Engineer: The target is the HicB-like antitoxin of toxin-antitoxin system domain-containing protein from unclassified Betaproteobacteria, possibly just one domain of it: MDRPVVSLTAVFLKGKHGGYVGFVEELPNVNSQGQTIDEARDNLQRLAAVVFEEERAQSAELLEGKDVVREQFQVEIPRA

The starting binder is an antibody Fv: VH: EVQLQQSGPVLVKPGASVKISCKASGYDFTFGPIHWVRQSNGKSLEWIGRILPKNSDTSYKHNFKDKASLTVDKSSSTAYMELHSLTSEDSAVYYCARLGFAYWGQGTTLTVSS VL: QAVVTQESALTTSPGETVTLTCRSSTGAITDDNYLNWVQEKPDHLFTGLIAGTTTRVPGVPARFSGSLIGDKAALTITGAQTEDEAIYFCALRYSKTWVFGGGTKLTVL

The two are predicted to dock like this:
Amino acid sequence: MDRPVVSLTAVFLKGKHGGYVGFVEELPNVNSQGQTIDEARDNLQRLAAVVFEEERAQSAELLEGKDVVREQFQVEIPRA
Amino acid sequence: EVQLQQSGPVLVKPGASVKISCKASGYDFTFGPIHWVRQSNGKSLEWIGRILPKNSDTSYKHNFKDKASLTVDKSSSTAYMELHSLTSEDSAVYYCARLGFAYWGQGTTLTVSS
Amino acid sequence: QAVVTQESALTTSPGETVTLTCRSSTGAITDDNYLNWVQEKPDHLFTGLIAGTTTRVPGVPARFSGSLIGDKAALTITGAQTEDEAIYFCALRYSKTWVFGGGTKLTVL
């Protein structure tokens, strides 16, 4: 089964005590850090995937035992 | 970074109740469930239950429904598990976990001894 | 009550590829079981490795990968290292509850 893919914007900046903080610009509560940008990027990408998986698990719990209609839809993300 | 810090070890007598804490930091406390798991000597991990900090909704494994009570305090980003009517069979190491089982507390050793 | 089954023990050597498996008594494991793999090291040190079948938790080395193979879930360590000697648990969601496997003791010689 193919997994959905969404294109998001990562932002990295130097941390207060060295290293880097990274976050998802569209979802800034998704954030991580690393000693290098490469480390921060990898950690951020993996954390984002963990967060999306948790969202899917919570949705599945809410929908358990219910008849549902599923459809794909697309939305343009406003240009920054 | 996501961290879970649990309260220290506890030694109690049979029949007592205890409250174990799990302080979360490094990510939105209200996102997703906090799970509680125990490991008894020589046994695999047992899932006890979970609480959703956003609304305090709980779910328990059937055999723990009368043993454990899960609560949260959003203002301190802390989850609690109260264990009731303890017996020696409840002696174990108790853990909290979140974001599935990606992040774990350091464990709280509970010893129930007469 | 669902039962989750893992190999009790496996032995490998540094540099080898080893695969641990996880099986559900209720049927094939799917993404709807929200598979997690967890590592236990001495002294009761638990860390998450894989969340949601394939997703490595931040900080987990790339040699760890999760997959579904046939009816089972798998954790593959490509190029095992001596520090990978540990006990590995899988966890599966069933409705509103979770069940852990019995754990696989991996020895790296």
């Amino acid at each position: 089964m193919d997994r959905p893919v969404v294109s998001l914007t990562a932002v990295f900046l130097k941390g207060k005590h060295g290293g880097y903080v990274g976050f998802v610009e569209e979802l800034p509560n998704v954030n991580s850090q690393g000693q290098t940008i490469d480390e921060a990027r990898d950690n951020l990408q993996r954390l984002a995937a963990v967060v999306f998986e948790e969202e899917r698990a919570q949705s599945a719990e809410l929908l358990e035992g219910k008849d549902v209609v599923r459809e794909q839809f697309q939305v343009e993300i406003p240009r920054a | 970074e996501v961290q879970l810090q649990q309260s220290g070890p506890v030694l109690v007598k049979p029949g007592a109740s205890v409250k174990i804490s799990c302080k979360a930091s490094g990510y939105d406390f209200t996102f997703g469930p906090i799970h509680w798991v125990r490991q008894s000597n020589g046994k695999s991990l047992e899932w006890i239950g979970r609480i959703l900090p956003k609304n305090s909704d709980t779910s328990y494994k059937h055999n723990f429904k009368d043993k454990a009570s899960l609560t949260v305090d959003k203002s301190s980003s802390t989850a609690y598990m109260e264990l009731h009517s303890l017996t020696s069979e409840d002696s174990a190491v108790y853990y909290c976990a979140r974001l599935g089982f990606a992040y774990w507390g350091q464990g709280t050793t509970l010893t129930v001894s007469s | 009550q669902a039962v989750v089954t893992q190999e009790s023990a496996l032995t490998t050597s540094p540099g080898e590829t080893v695969t641990l498996t996880c099986r559900s008594s209720t049927g094939a494991i799917t993404d709807d079981n929200y598979l997690n793999w967890v590592q236990e090291k001495p002294d009761h040190l638990f860390t998450g490795l894989i969340a949601g079948t394939t997703t490595r938790v931040p900080g987990v080395p790339a040699r760890f990968s999760g997959s579904l193979i046939g009816d089972k879930a798998a954790l593959t360590i490509t190029g095992a290292q001596t520090e990978d000697e540990a006990i590995y648990f899988c966890a599966l969601r069933y409705s509103k509850t979770w069940v852990f496997g019995g754990g696989t003791k991996l020895t790296v010689l």

Where do they meet?

Analyst: Mostly along a helical stretch of the target, from Asn43 to Glu61, with loop residues Arg3, Asn29 and Glu64 nearby. The heavy chain, HC, lies against Val51 and the acidic Glu54, Glu55 and Glu61. The light chain, LC, reaches Arg3, Arg46, Arg56 and several nonpolar side chains. Binder residues carry HC or LC and are numbered sequentially along each chain; the others are the target's. Every structure and outcome here is a computed prediction, untested by experiment.

Engineer: LC Gly52, in CDR-L2, hydrogen-bonds to Arg3 through the backbone. What does serine in place of Gly52 do?

Analyst: The variant ranks worse than the start. Serine keeps that bond and also touches and hydrogen-bonds to Glu53. The added contacts don't explain the decline, though there may be little room for a side chain.

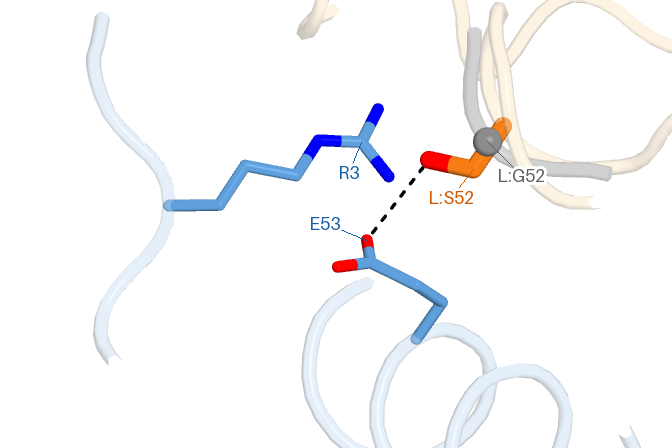
Serine in place of LC Gly52, with the old residue gray, the new one orange and target Arg3 and Glu53 blue. Throughout, dashed lines are the polar contacts of just the one model drawn; a bond that most other predictions lack is treated as absent in the text.

Engineer: Take histidine in place of HC Gly100, alanine in place of HC Tyr103 and histidine in place of LC Lys96. The glycine has a backbone hydrogen bond to Glu54, the tyrosine grazes Leu47 and the lysine rests against Glu61.

Analyst: The modelled interaction gets much weaker. No reliable bound arrangement emerges, so there are no new contacts to read, and no single replacement can be blamed.

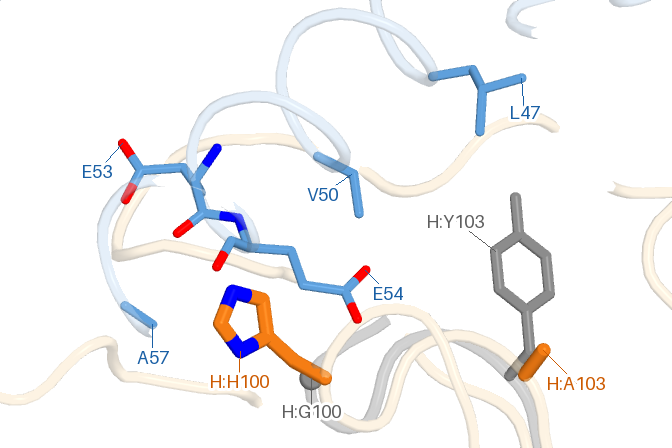
Histidine in place of HC Gly100 and alanine in place of HC Tyr103, with target Leu47, Val50, Glu53, Glu54 and Ala57.

Engineer: HC Arg50 forms a salt bridge with Glu61, and LC Val57 brushes Arg46. What about isoleucine in place of each?

Analyst: That pair is expected to hurt badly, and the binder's placement becomes uncertain. Isoleucine cannot pair with the charge on Glu61, a plausible cause, but the LC replacement could also contribute.

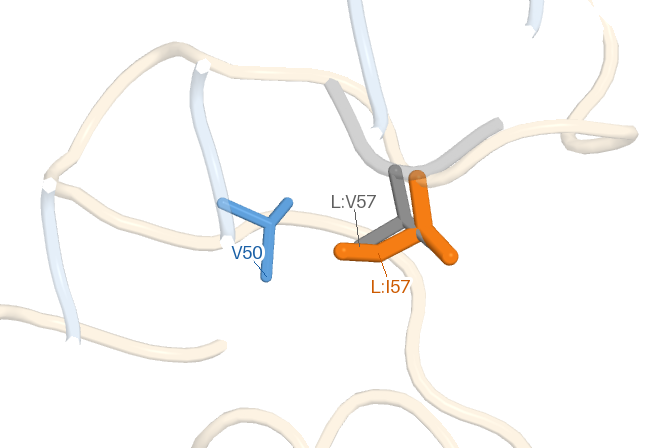
Isoleucine in place of LC Val57, with target Val50.

Engineer: And leucine in place of LC Gly52, with its backbone bond to Arg3?

Analyst: It ranks far worse, with no dependable model of the complex. Serine costs something and the bulkier leucine costs more, which suggests a tight spot suited to glycine.

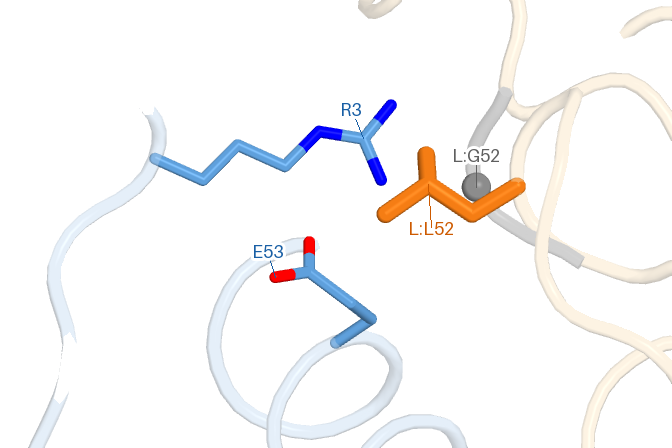
Leucine in place of LC Gly52, with target Arg3 and Glu53.

Engineer: Consider leucine in place of HC Tyr27, asparagine in place of HC Leu99 and histidine in place of LC Lys96. Tyr27 lies against Asn29, Leu47 and Val51, Leu99 lightly touches Leu47, Val50 and Glu54, and Lys96 meets Glu61.

Analyst: They are predicted to weaken binding greatly, leaving no trustworthy placement. The HC replacements remove nonpolar surface and the LC one gives up a positive charge beside a glutamate. Any of those might matter.

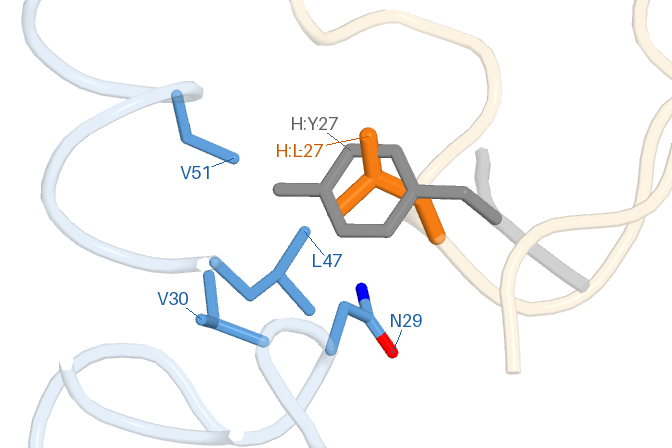
Leucine in place of HC Tyr27, with target Asn29, Val30, Leu47 and Val51.

Engineer: What of isoleucine in place of HC Phe31, aspartate in place of LC Tyr34 and glutamine in place of LC Thr53? Phe31 covers Val51, Glu54 and Glu55. Tyr34 hydrogen-bonds to target Arg56 and lies along it, Ala57 and Ala60. Thr53 just reaches Arg3.

Analyst: The modelled interaction gets weaker. The isoleucine touches Asn29 and Val51, the aspartate keeps only Ala57, and the glutamine remains marginal. Some contacts appear elsewhere, but the salt bridges from LC Asp31 to Arg3 and LC Asp32 to Arg56 vanish. That disturbance of CDR-L1 may be the cost.

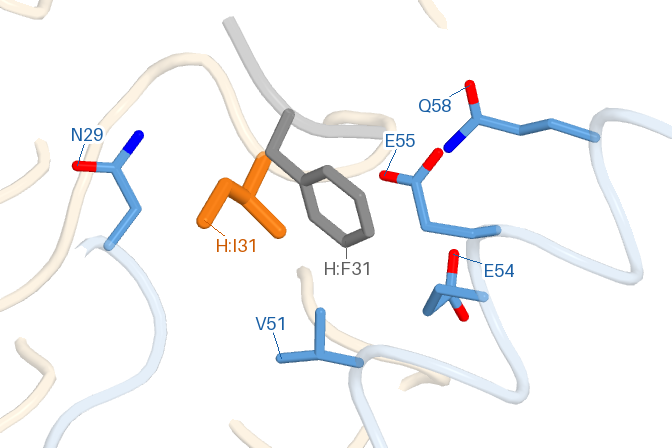
Isoleucine in place of HC Phe31, with target Asn29, Val51, Glu54, Glu55 and Gln58.

Engineer: Suppose the only replacement is phenylalanine in place of HC Tyr27, the CDR-H1 ring against Asn29, Leu47 and Val51.

Analyst: It ranks better and becomes the incumbent, the best design so far and the base for further replacements. The ring now contacts only Val51, so the contacts don't account for the gain. Perhaps this largely nonpolar patch prefers a ring without a hydroxyl.

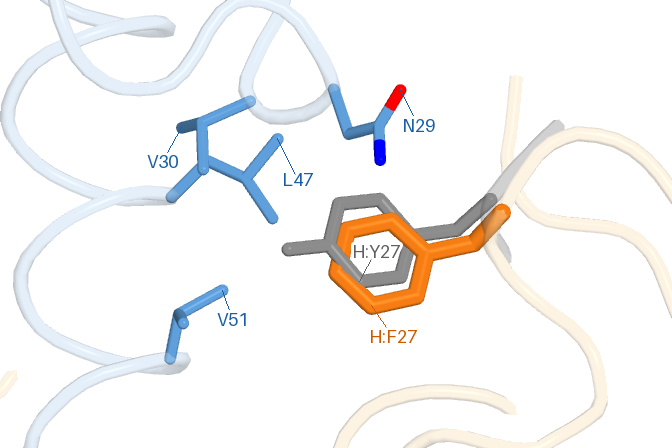
Phenylalanine in place of HC Tyr27, with target Asn29, Val30, Leu47 and Val51.

Engineer: How about arginine in place of HC Gly100 and phenylalanine in place of LC Val57? In the incumbent they make backbone hydrogen bonds to Glu54 and Arg46, respectively.

Analyst: The variant ranks far worse. The arginine bridges to Glu53 and Glu54, and the phenylalanine keeps its backbone bond while reaching Val50. However, LC Ala51 loses Val50, and LC Tyr34 loses its bond to the backbone of Arg56. The added bulk may displace neighbours, outweighing the charge pairing.

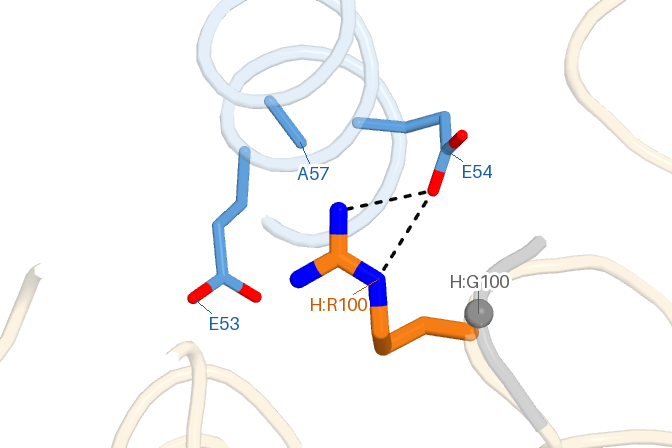
Arginine in place of HC Gly100, with target Glu53, Glu54 and Ala57.

Engineer: LC Asp32 has a salt bridge to target Arg56. What happens with leucine in place of Asp32?

Analyst: It is expected to hurt. Leucine finds no lasting contact with the target. As the only replacement, it gives fairly direct evidence that this charge pair contributes.

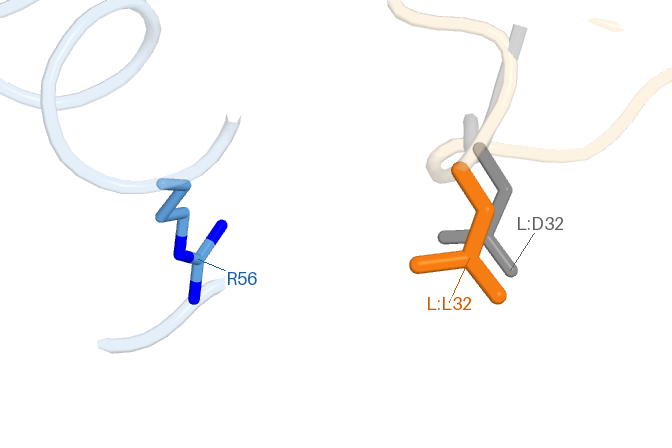
Leucine in place of LC Asp32, with target Arg56.

Engineer: Take asparagine in place of HC Gly100, aspartate in place of LC Thr55 and glutamate in place of LC Arg56. The glycine bonds to Glu54, the threonine touches Ala49 and Val50, and the arginine presses against the like-charged Arg46.

Analyst: The ranking is about level, so the incumbent stays. Asparagine retains the backbone bond, and the glutamate forms a salt bridge with Arg46. The aspartate keeps Ala49 but loses Val50 and sits near Glu53. Relieving one repulsion while creating another may cancel out.

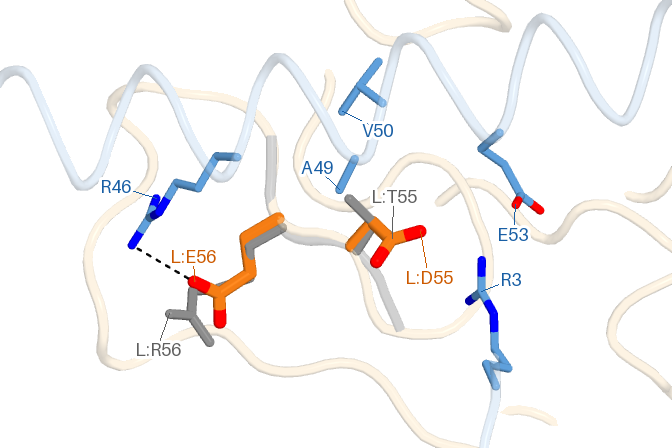
Aspartate in place of LC Thr55 and glutamate in place of LC Arg56, with target Arg3, Arg46, Ala49, Val50 and Glu53.

Engineer: What about leucine in place of HC Gly100, with lysine in place of LC Ser95? The glycine has its backbone bond to Glu54, and the serine hydrogen-bonds to Glu64.

Analyst: The modelled interaction gets stronger, and both carry forward in the new incumbent. Leucine preserves the backbone bond and lies against Glu53 and Glu54, plausibly on their carbon stems. The lysine only skims Glu64, but LC Arg93 gains a salt bridge to it and LC Lys96 touches it. HC Asp57 also no longer sits close to the like-charged Glu61. The gain could come from either replacement.

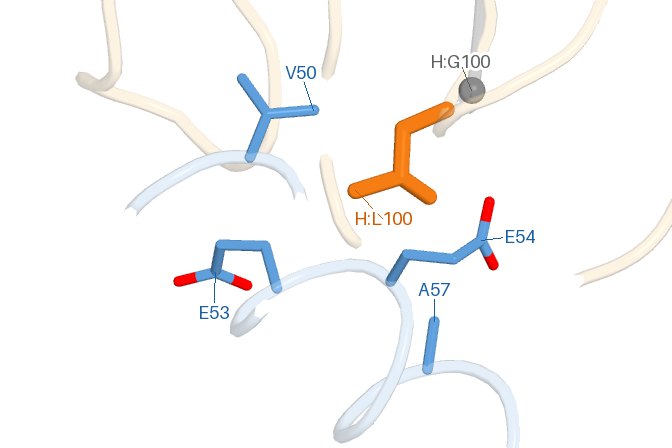
Leucine in place of HC Gly100, with target Val50, Glu53, Glu54 and Ala57.

Engineer: HC Phe31 covers Val51, Glu54 and Glu55, while HC Ser59 hardly reaches Glu61. How do tryptophan in place of Phe31 and threonine in place of Ser59 fare?

Analyst: They are predicted to weaken binding. Tryptophan keeps Val51 and hydrogen-bonds to Glu55, and threonine hydrogen-bonds to Glu61. But the ring loses Glu54, as isoleucine does at this position, so phenylalanine may fit best. Neither replacement is seen alone.

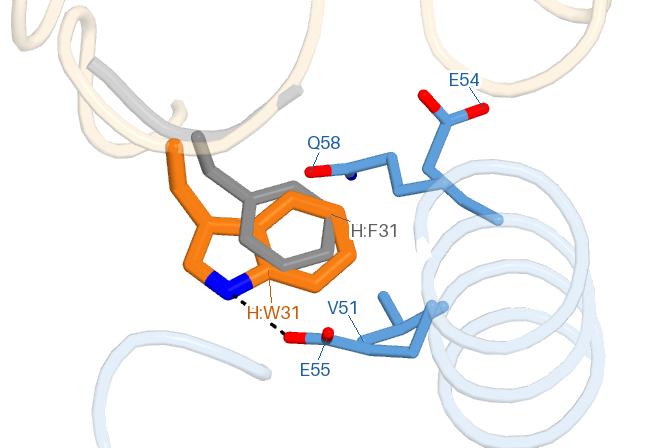
Tryptophan in place of HC Phe31, with target Val51, Glu54, Glu55 and Gln58.

Engineer: Consider glutamate in place of HC Leu100, glutamine in place of LC Arg56 and leucine in place of LC Pro58. Leu100 lies on Glu53 and Glu54, the arginine on Arg46, and Pro58 on Asn43, Arg46 and Leu47.

Analyst: This variant ranks far worse, and its bound position is unresolved. A glutamate beside target glutamates would be expected to repel them, and losing proline could loosen CDR-L2. Both explanations are inferences.

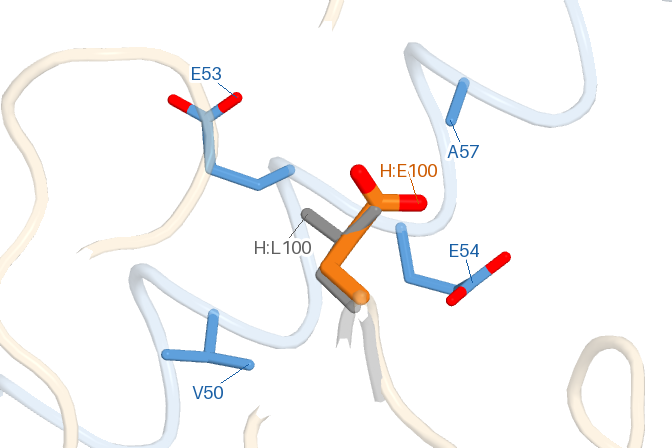
Glutamate in place of HC Leu100, with target Val50, Glu53, Glu54 and Ala57.

Engineer: And leucine in place of HC Phe27, alanine in place of HC Gly32 and glutamate in place of LC Thr53? Phe27 rests on Val51, Gly32 grazes Glu54 and Gln58, and Thr53 grazes Arg3.

Analyst: The modelled interaction gets much weaker. Leucine leaves Val51 and only brushes Asn29, while alanine meets Glu54 and HC Phe31 loses it. The glutamate bridges to Arg3 and Arg56 but sits near Glu53, and LC Asp31 and LC Asp32 lose their bridges to those arginines. It seems to take over existing partners while adding a repulsion, though the HC changes may cost too.

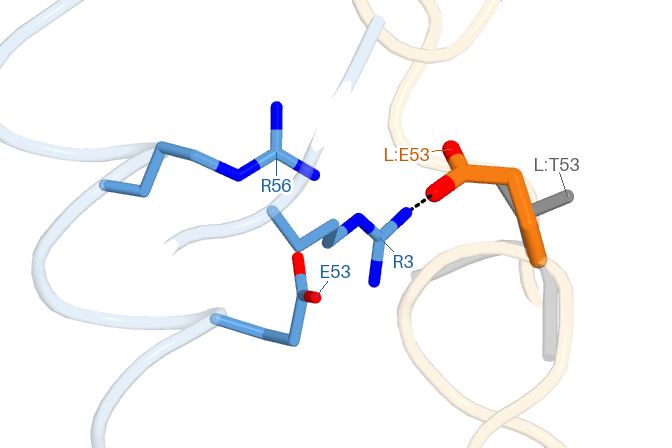
Glutamate in place of LC Thr53, with target Arg3, Glu53 and Arg56.

Engineer: What of isoleucine in place of HC Ser59, valine in place of LC Thr55 and glutamate in place of LC Arg56? The serine is just within reach of Glu61, the threonine bonds to Arg3 and touches Ala49, and the arginine adjoins Arg46.

Analyst: They are predicted to strengthen binding, and all enter the incumbent. Isoleucine settles against Glu61, valine covers Ala49 and Val50, and glutamate bridges to Arg46, although the Arg3 bonds from LC positions 54 and 55 go. The same glutamate brings no net gain in the variant with aspartate at LC 55, so a nonpolar neighbour may suit it better. The HC differs too, which leaves the credit shared.

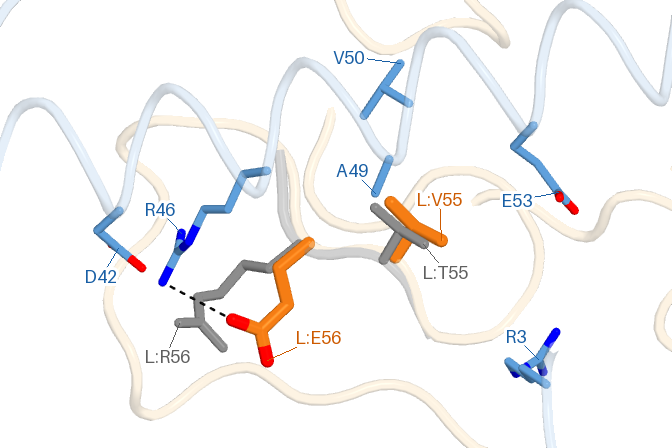
Valine in place of LC Thr55 and glutamate in place of LC Arg56, with target Arg3, Arg46, Ala49, Val50 and Glu53.

Engineer: LC Tyr34 now lies along Glu53, Arg56, Ala57 and Ala60, and hydrogen-bonds to Arg56. What does glycine in place of Tyr34 do?

Analyst: The ranking is essentially unchanged, and the incumbent keeps its tyrosine. Glycine makes no persistent contact, and LC Glu56 packs less against Arg46. LC Thr54 regains its bond to Arg3 and LC Val55 reaches Glu53, which may compensate. A residue with many contacts can still be dispensable in the predictions.

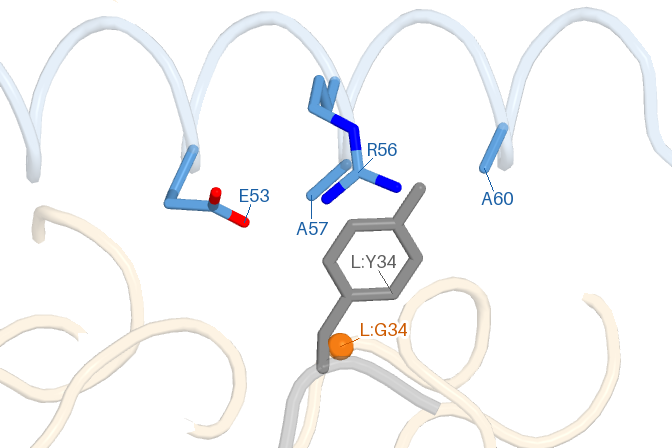
Glycine in place of LC Tyr34, with target Glu53, Arg56, Ala57 and Ala60.

Engineer: Which design is best overall?

Analyst: The one with HC Phe27, Ile59 and Leu100, and LC Val55, Glu56 and Lys95. It ranks far better than the start, and its predicted interface is confident.

Its sequence is: VH: EVQLQQSGPVLVKPGASVKISCKASGFDFTFGPIHWVRQSNGKSLEWIGRILPKNSDTIYKHNFKDKASLTVDKSSSTAYMELHSLTSEDSAVYYCARLLFAYWGQGTTLTVSS VL: QAVVTQESALTTSPGETVTLTCRSSTGAITDDNYLNWVQEKPDHLFTGLIAGTTVEVPGVPARFSGSLIGDKAALTITGAQTEDEAIYFCALRYKKTWVFGGGTKLTVL

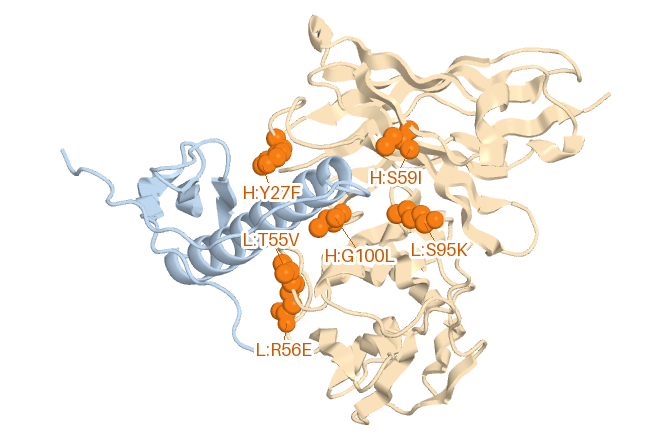
The whole final complex, with the target pale blue, the binder pale orange and the side chains that differ from the start as orange spheres.

Engineer: So what does this target want from a binder?

Analyst: The predictions favor nonpolar side chains along the helix: phenylalanines at HC 27 and 31 over Val51, leucine at HC 100 against Glu53 and Glu54, isoleucine at HC 59 against Glu61, and valine at LC 55 over Ala49 and Val50. Around them they favor opposite charges, with LC Asp31 facing Arg3, LC Asp32 facing Arg56, LC Glu56 facing Arg46 and HC Arg50 facing Glu61. Single replacements support HC Phe27, LC Asp32 and LC Gly52, while the rest is inferred from combinations and contacts.

They disfavor adding a side chain at LC 52 and, less certainly, placing acidic residues near Glu53 and Glu54. New salt bridges that come at the expense of established contacts also fare poorly.